Designing an antibody against a NifU domain

A phenylalanine sits on one of the target's helices, beside a glutamate and a turn away from a leucine, and loops from both chains of the starting antibody converge on it. The target is a NifU C-terminal domain-containing protein of the NIF FeS cluster assembly system, from the Parcubacteria group. Every structure and binding outcome here is computed, not measured.

Target sequence: MSKKTDKIIAAVEEVLKEFEPLFKDHGGGAELVAVDEDEVILRLIGNCVGCGAAGLHFTGGVDQMIREKVPSIKRITYTD

Starting antibody Fv: VH: QITLKESGPTLVKPTQTLTLTCTVSGFPLTDAFVHWIRQPPGKALEWLGVILARGGKRYNAAFMSRLTITKDNSKNQVVLTMNNMDPVDTATYYCARLDFFFFPKTYWGQGTLVTVSS VL: DIQMTQSPSSLSASVGDRVTITCKASQDIHIVLAWYQQKPGKAPKLLIYDASTRHTGVPDRFSGSGYGTDFTFTISSLQPEDIATYFCQQAYLLTATFGQGTKLEIK

Co-folded model of the target and the binder:
């Protein structure tokens, strides 16, 4: 892994931590699956899996924060 | 019983700095995003900014140069500071928790009218 | 940033009428849209979230629909207590952008 990849991983984990408290009563969130150059791959976990609108609220906010911390990101993808 | 309440001056002179305090109850500030929103009399709501659970901040670009949001988790207080007030800034100021994730957790303060006038 | 354009700005209708209000987002927000009722001197009250889901305790005469950029709010049979200003809000990003509002009056 490159040093730039390590920085991207750290930024993504920091973002995910901001959202963890909002899921306190429901459970769920996301985890980082991979960083491939300028692409970040995440997975919805727990009660967020198959939650439709809840996923959209969460991913919209997560995407915004990730792109602010790492402006070079080209794509953020959520997988099962 | 979740509550938010705005407090601070109701009259501010042009060029002065406005400081408003939002006191929250029924949840720790480490568990929520808290927004500041204002509404000029008879006009639309304007989003000012948000402070996140871990202290990250976001501001409306139109207000970014004169707006600061801070919080003290131990005092359950979120503070809005807006520099260089102008009569056009006369509005009711709200703090609000606006979580739409699974079930909406939307709680608004009662609002406080701030008049900017000589 | 996402802009919300709401129409009409004001509306006058009779009790029992069907009322429709629209909101358009400047970019795709999927279904992440809420509708509020606000009475004078009061904070906004949430009616609809996720475009079409009624909030707890909201009468079934209030409904919403749409996705993407075009959203509709409907009161199926207007009641006297529905006099208020109604507006939409996007919550797709971490911001809270609001429509300009629709003042609803009873004839």
């Amino acid at each position: 892994m490159s040093k730039k990849t390590d920085k991207i991983i750290a930024a993504v984990e920091e973002v995910l931590k901001e959202f963890e408290p909002l899921f306190k009563d429901h459970g769920g969130g996301a985890e980082l699956v991979a960083v491939d150059e300028d692409e970040v791959i995440l997975r919805l976990i727990g009660n967020c899996v198959g939650c439709g609108a809840a996923g959209l609220h969460f991913t919209g906010g997560v995407d915004q924060m990730i792109r602010e911390k790492v402006p070079s990101i080209k794509r953020i993808t959520y997988t099962d | 019983q979740i509550t938010l309440k705005e407090s601070g001056p109701t009259l501010v002179k042009p060029t002065q700095t406005l400081t408003l305090t939002c006191t929250v109850s029924g949840f720790p500030l480490t568990d929520a995003f808290v927004h500041w929103i204002r509404q000029p009399p008879g006009k639309a709501l304007e989003w000012l900014g948000v402070i996140l659970a871990r202290g990250g901040k976001r501001y409306n670009a139109a207000f970014m140069s004169r707006l600061t949001i801070t919080k003290d988790n131990s005092k359950n207080q979120v503070v809005l500071t807006m520099n260089n007030m102008d009569p056009v800034d006369t509005a009711t100021y709200y703090c609000a928790r606006l979580d739409f994730f699974f079930f909406p957790k939307t709680y608004w303060g009662q609002g406080t009218l701030v008049t900017v006038s000589s | 940033d996402i802009q919300m354009t709401q129409s009409p700005s004001s509306l006058s209708a009779s009790v029992g009428d069907r009322v429709t209000i629209t909101c358009k987002a400047s970019q795709d927000i999927h279904i992440v849209l809420a509708w509020y009722q606000q009475k004078p001197g009061k904070a906004p009250k949430l009616l609809i979230y996720d475009a079409s889901t009624r909030h707890t305790g909201v009468p079934d005469r209030f409904s919403g629909s749409g996705y993407g950029t075009d959203f509709t709010f409907t009161i199926s049979s207007l009641q006297p207590e529905d006099i208020a200003t109604y507006f939409c809000q996007q919550a797709y990003l971490l911001t809270a952008t609001f429509g300009q509002g629709t003042k609803l009056e009873i004839k």

Numbering runs sequentially along each chain. Antibody residues are marked heavy or light, and all others are the target's. Each variant is built on the template, the best design so far.

Is the variant with heavy Arg58 to Gly, heavy Phe102 to Asn and light Asp50 to Ser an improvement? No, its predicted binding is on par, so the template stays. It loses a salt bridge to Glu68, a hydrogen bond to His57 and some aromatic packing. A new hydrogen bond from heavy Asn102 to His26 may compensate.

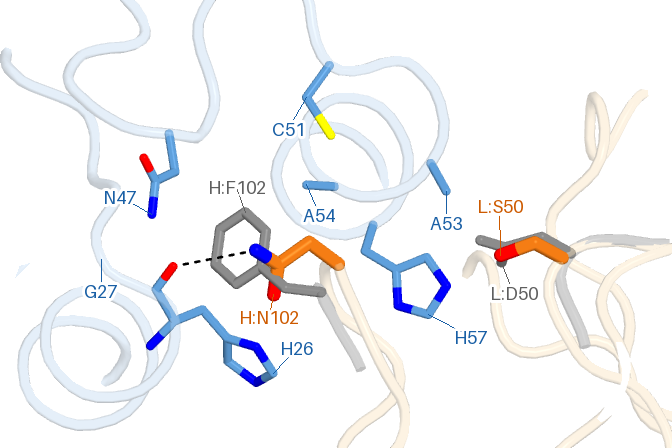
Heavy Phe102 to Asn and light Asp50 to Ser, with old side chains gray, new ones orange, and target residues including His26 and His57 blue. Only one of the repeated predictions is pictured each time, with dashes for its possible hydrogen bonds; the text counts only contacts that most of the models share.

Do heavy Phe33 to Gly, heavy Arg58 to Tyr and light Leu94 to Tyr tighten or loosen binding? They are predicted to loosen it greatly, leaving no reliable pose. Heavy Phe33 and light Leu94 normally meet Phe19, so shrinking one and enlarging the other may spoil that hydrophobic fit.

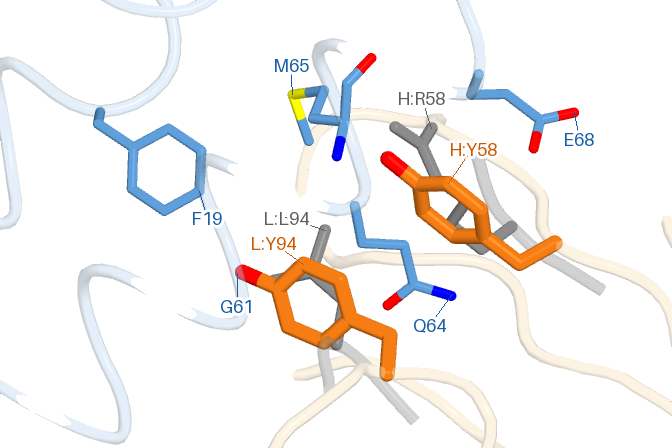
Light Leu94 to Tyr and heavy Arg58 to Tyr, with Phe19, Met65 and Glu68.

If we swap heavy Phe33 to Arg, heavy Gly56 to Glu, heavy Phe100 to Leu and light Leu94 to Pro, do we lose affinity? Yes, predicted affinity plunges, and the placement becomes uncertain. Arginine plausibly suits Phe19 and Leu22 poorly, while the added glutamate could repel Glu18.

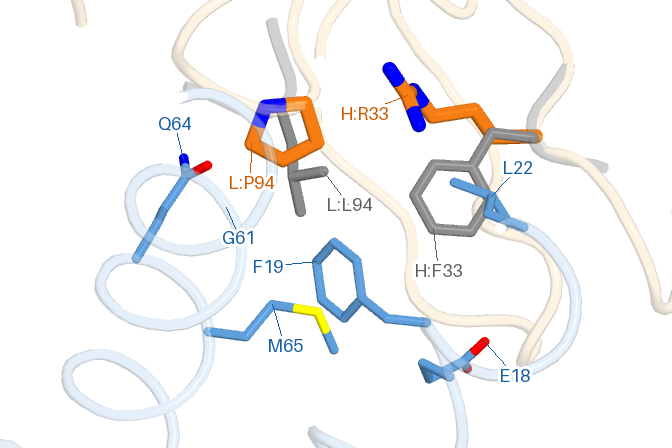
Light Leu94 to Pro and heavy Phe33 to Arg, overlaid on the earlier pose near Phe19 and Leu22.

Are heavy Phe33 to Tyr, heavy Gly55 to Lys, light Ile31 to Trp and light Leu93 to Met harmful or helpful? Very harmful, the prediction suggests. Bulkier side chains may crowd Phe19, Glu18 or Ala53, but there is no trustworthy structure to check.

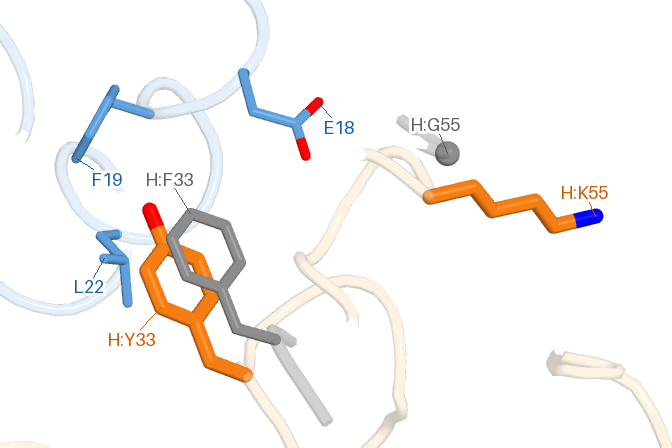
Heavy Phe33 to Tyr and heavy Gly55 to Lys, with Glu18, Phe19 and Leu22.

Does binding improve with heavy Arg54 to Lys, heavy Asp99 to Ile and light Asp50 to Leu? No, modelled binding declines. The lysine keeps the arginine's contacts, so the cost more likely lies at His57, which loses hydrogen bonds to light Asp50 and the heavy Phe100 backbone.

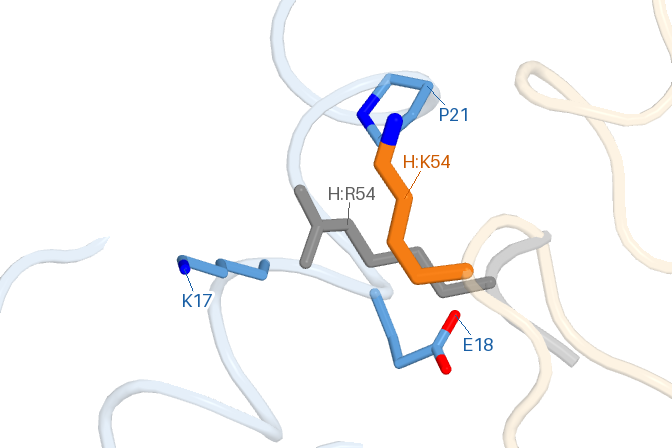
Heavy Arg54 to Lys, with Lys17, Glu18 and Pro21.

Should heavy Phe101 to Val, light Asp50 to Ala and light Ala91 to Lys go forward? No, they undermine predicted binding. Valine still reaches His57 and Phe58 but misses Phe19, Leu22 and Phe23, probably leaving that hydrophobic patch underfilled.

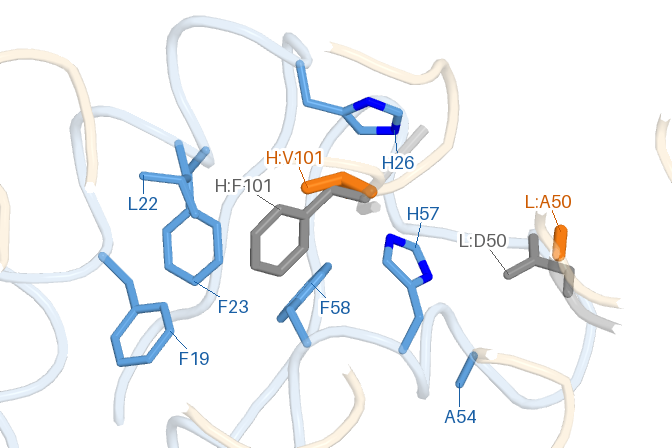
Heavy Phe101 to Val and light Asp50 to Ala, with Phe19, His57 and Phe58.

Is combining heavy Asp31 to Tyr, heavy Arg58 to Asn, heavy Phe102 to Tyr and light Tyr92 to Trp an improvement? No, it is a large predicted step backward, with no dependable pose. Removing the charged partners of both Lys24 and Glu68 may contribute, as may the larger aromatics.

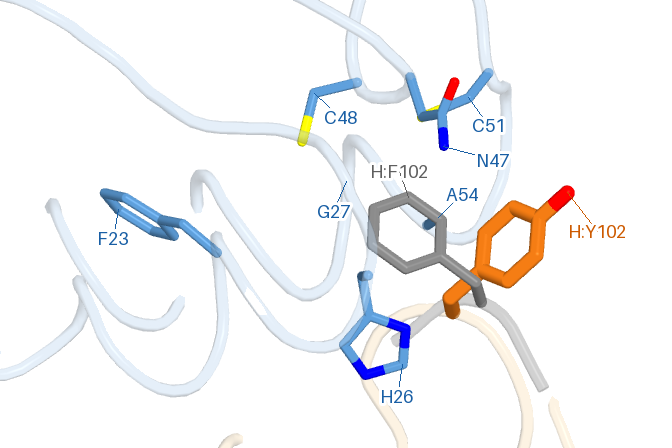
Heavy Phe102 to Tyr, with Phe23, His26 and Cys48.

Is binding tighter or looser with heavy Leu52 to Phe, heavy Arg58 to Pro and heavy Phe101 to Pro? Looser, as modelled. Heavy Phe52 preserves the leucine's contacts, but the Glu68 salt bridge goes and heavy Pro101 retains only His57. Lost hydrophobic coverage is again a likely cost.

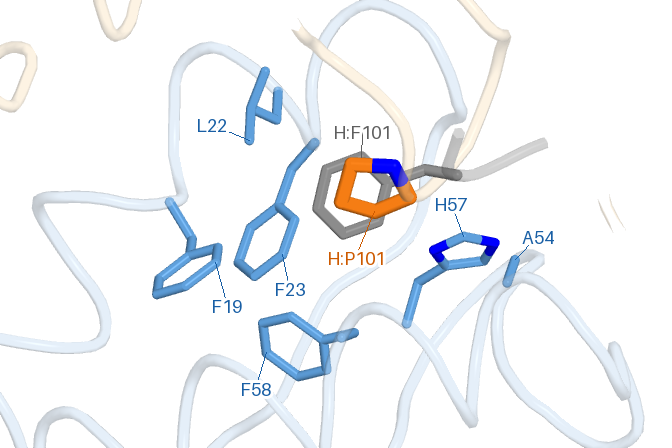
Heavy Phe101 to Pro, with Phe19, Leu22 and His57.

Do we lose affinity with heavy Asp31 to Glu, heavy Ala53 to Pro, heavy Gly56 to Thr and light Val32 to Leu? No, we gain predicted affinity, and this becomes the template. Heavy Thr56 offers Glu18 a side-chain hydrogen bond, light Leu32 reaches Thr59, and heavy Pro53 may stiffen its loop against Pro21. Together these perhaps outweigh heavy Glu31 leaving Lys24 for the like-charged Asp25, which also pairs with heavy Arg97.

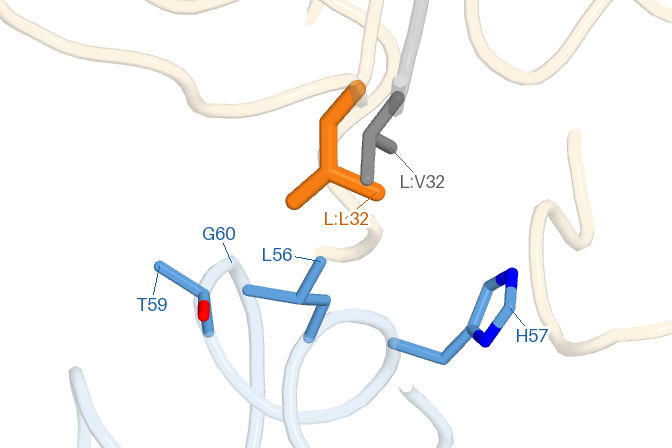
Light Val32 to Leu, with Leu56, His57 and Thr59.

Do heavy Arg58 to Ser, heavy Phe100 to Asn and light Ile31 to Glu harm or help? They help predicted binding, and all enter the template. The pose shifts: heavy Ser58 touches Met65 and hydrogen-bonds to Glu68 in place of the salt bridge, while heavy Asn100 gains a backbone hydrogen bond to His57. Heavy Glu31 exchanges its repulsion with Asp25 for a salt bridge to Lys24, which may also count.

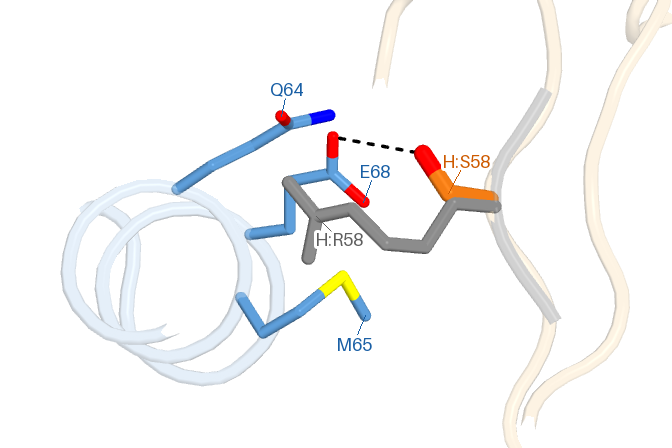
Heavy Arg58 to Ser near Met65 and Glu68, with the old binder overlaid on the new pose.

Is binding improved by heavy Asp99 to Phe, heavy Phe102 to Leu, light Asp50 to Thr and light Tyr92 to His? No, computed binding declines sharply. These positions give up their respective holds on Leu22, Phe23, His57 and Gly60, so the damage may be cumulative.

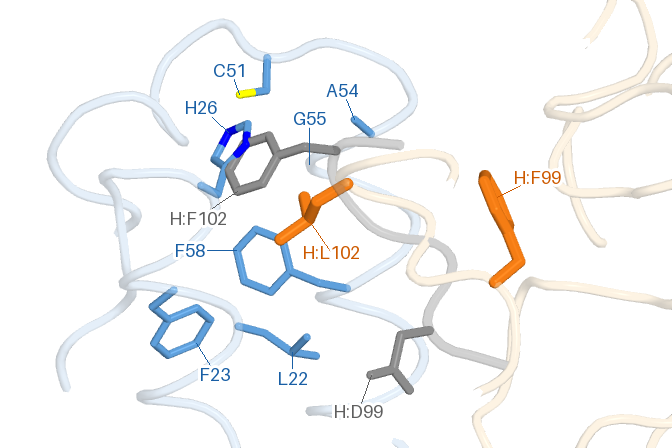
Heavy Phe102 to Leu and heavy Asp99 to Phe, with Leu22, Phe23 and His26.

Should heavy Phe102 to Pro, heavy Lys105 to Leu and light His30 to Tyr be kept? Yes, they boost predicted binding and join the template. The contacts explain this poorly, since none of the new residues steadily touches the target and the old packing on Phe23 and Leu56 is lost. The effect may be indirect, through loop shape: light Tyr92 gains a backbone hydrogen bond with Gly61.

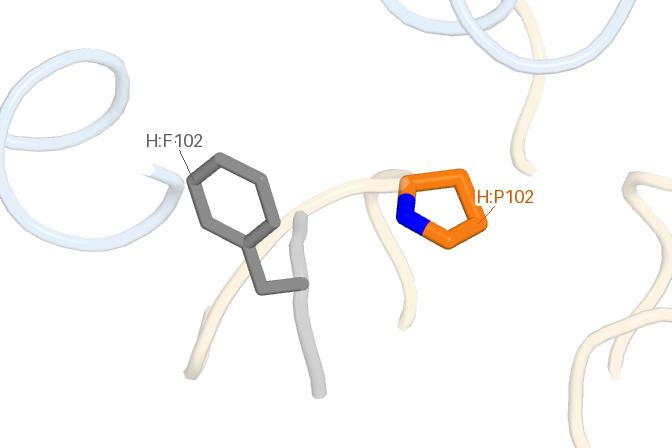
Heavy Phe102 to Pro, with the old binder overlaid on the new pose and no target residue near enough to draw.

Is the variant with heavy Leu52 to Val, light Leu32 to Met and light Tyr92 to Val an improvement? No, it is a major predicted setback. Light Val92 only grazes Gly60 and loses the Gly61 bond. Heavy Val52 keeps its partners, but nearby heavy Gly55 and heavy Thr56 lose backbone bonds to Glu18, suggesting a disturbed loop.

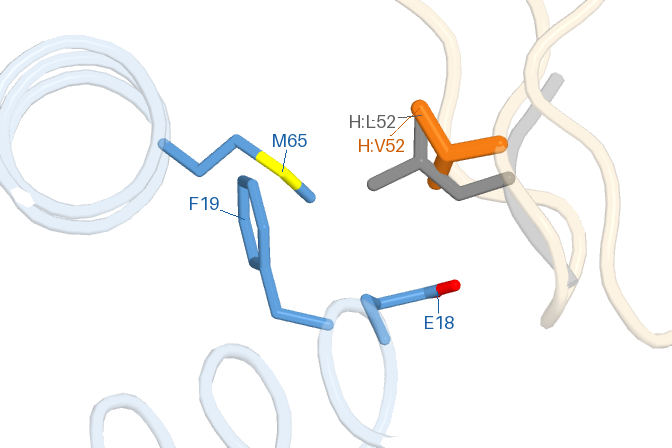
Heavy Leu52 to Val, with Glu18, Phe19 and Met65.

Do heavy Asn100 to Asp, heavy Phe101 to Leu, light Leu32 to Glu and light Leu93 to Val tighten or loosen binding? Neither: predicted binding is similar, and the template stands. Heavy Leu101 adds packing against Leu22 and Phe58, and light Glu32 hydrogen-bonds to His57, perhaps offsetting contacts lost at Gly61 and Phe19.

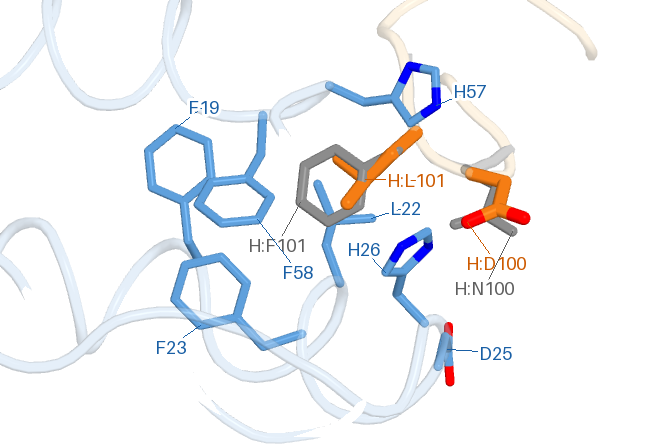
Heavy Phe101 to Leu and heavy Asn100 to Asp, with Leu22, His26 and Phe58.

If we swap heavy Glu31 to Phe, heavy Pro53 to Phe, heavy Thr56 to Lys and light Leu94 to Asn, do we lose affinity? Yes, predicted affinity falls steeply, and no convincing pose emerges. Added bulk around Glu18 and Pro21 could be responsible, as could a polar side chain facing Phe19 and Met65.

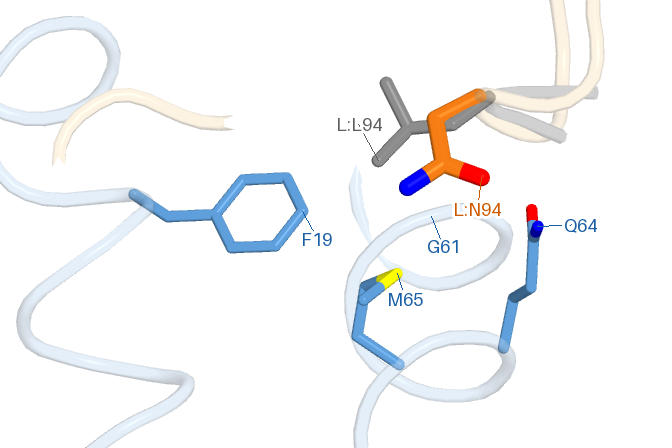
Light Leu94 to Asn, overlaid on the earlier pose near Phe19 and Met65.

Are heavy Arg54 to Phe, heavy Thr56 to Leu and light Glu31 to Ile harmful or helpful? Neither, by prediction, so they are not kept. The Glu14 salt bridge and side-chain hydrogen bonds to Glu18 and His57 disappear, but the backbone bonds to Glu18 survive. Broader packing by heavy Leu56, including Val15 and Met65, may make up the difference.

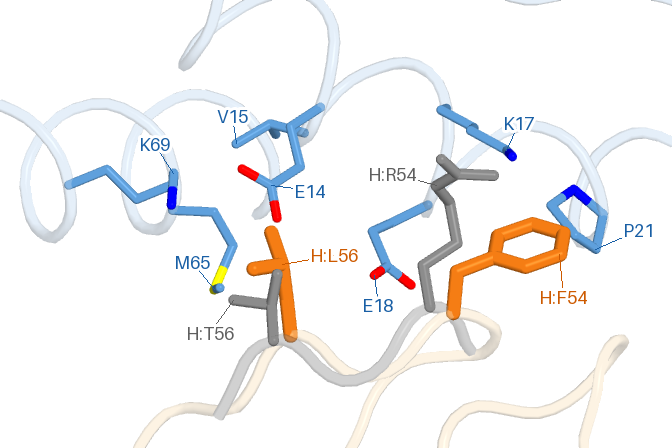
Heavy Thr56 to Leu and heavy Arg54 to Phe, with Glu14, Glu18 and Met65.

Does binding improve with heavy Phe101 to Gln, light Leu32 to Gly and light Thr95 to Val? No, it is expected to decline. Packing on His26 fades, glycine cannot reach His57, and valine lacks the hydroxyl that bonds to Gln64. Any of these losses could contribute.

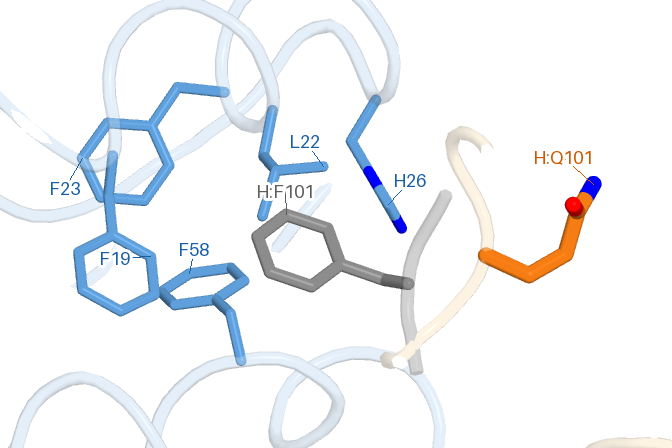
Heavy Phe101 to Gln, with Leu22, His26 and Phe58.

Should heavy Thr56 to Ser, heavy Phe103 to Ala and light Tyr30 to Asp go forward? They are optional: predicted binding is about the same, and the template is unchanged. Serine preserves the Glu18 bonds and adds one to Lys69, possibly balancing the loss of heavy Phe103 against Phe19.

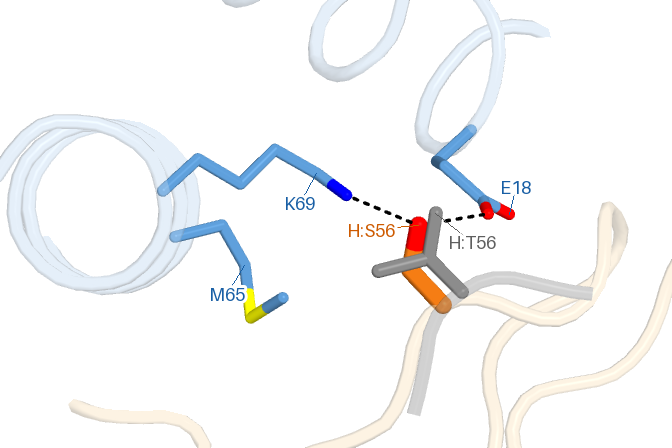
Heavy Thr56 to Ser, with Glu18, Met65 and Lys69.

This template is the best design overall, predicted to bind far better than the start. Its new heavy-chain residues are Glu31, Pro53, Thr56, Ser58, Asn100, Pro102 and Leu105, and its new light-chain residues are Tyr30, Glu31 and Leu32.

Final sequence: VH: QITLKESGPTLVKPTQTLTLTCTVSGFPLTEAFVHWIRQPPGKALEWLGVILPRGTKSYNAAFMSRLTITKDNSKNQVVLTMNNMDPVDTATYYCARLDNFPFPLTYWGQGTLVTVSS VL: DIQMTQSPSSLSASVGDRVTITCKASQDIYELLAWYQQKPGKAPKLLIYDASTRHTGVPDRFSGSGYGTDFTFTISSLQPEDIATYFCQQAYLLTATFGQGTKLEIK

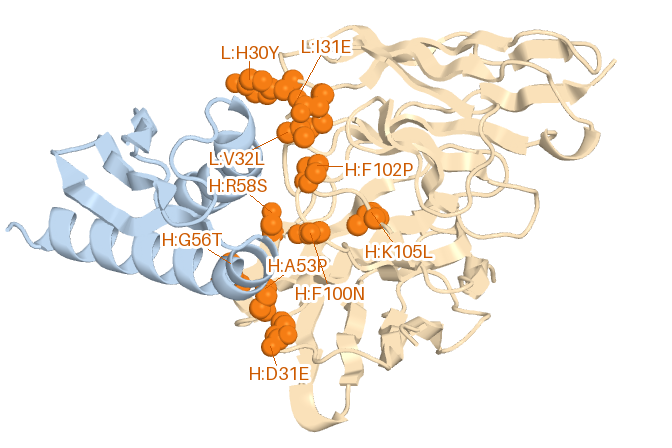
The final complex, with the target pale blue, the binder pale orange and side chains that differ from the start as orange spheres.

Because swaps always come in groups, lessons about single positions are inferences. The predictions favor hydrophobic cover for Phe19, Leu22 and Met65, supplied by heavy Phe33, heavy Leu52 and light Leu94. They also favor a sizeable nonpolar side chain at heavy 101, where Phe or Leu serves, while Val, Pro and Gln appear only in poorer variants.

Around that core, the predictions favor hydrogen bonds. Heavy 54 to 56 hold Glu18 through their backbone, with uncharged Thr, Ser or Leu accepted at heavy 56. The small, polar heavy Ser58 meets Glu68, light Glu31 bonds to His57 beside the packing of light Leu32, and the hydroxyl of light Thr95 engages Gln64. Light Tyr92 lies against Gly60 and bonds to Gly61. Individual salt bridges seem more negotiable, as does the ring at heavy 102.

The changes to avoid are those that disturb the loop around Glu18 or replace heavy Phe33, light Tyr92 or light Leu94. Every variant altering one of those three residues is predicted to bind far worse.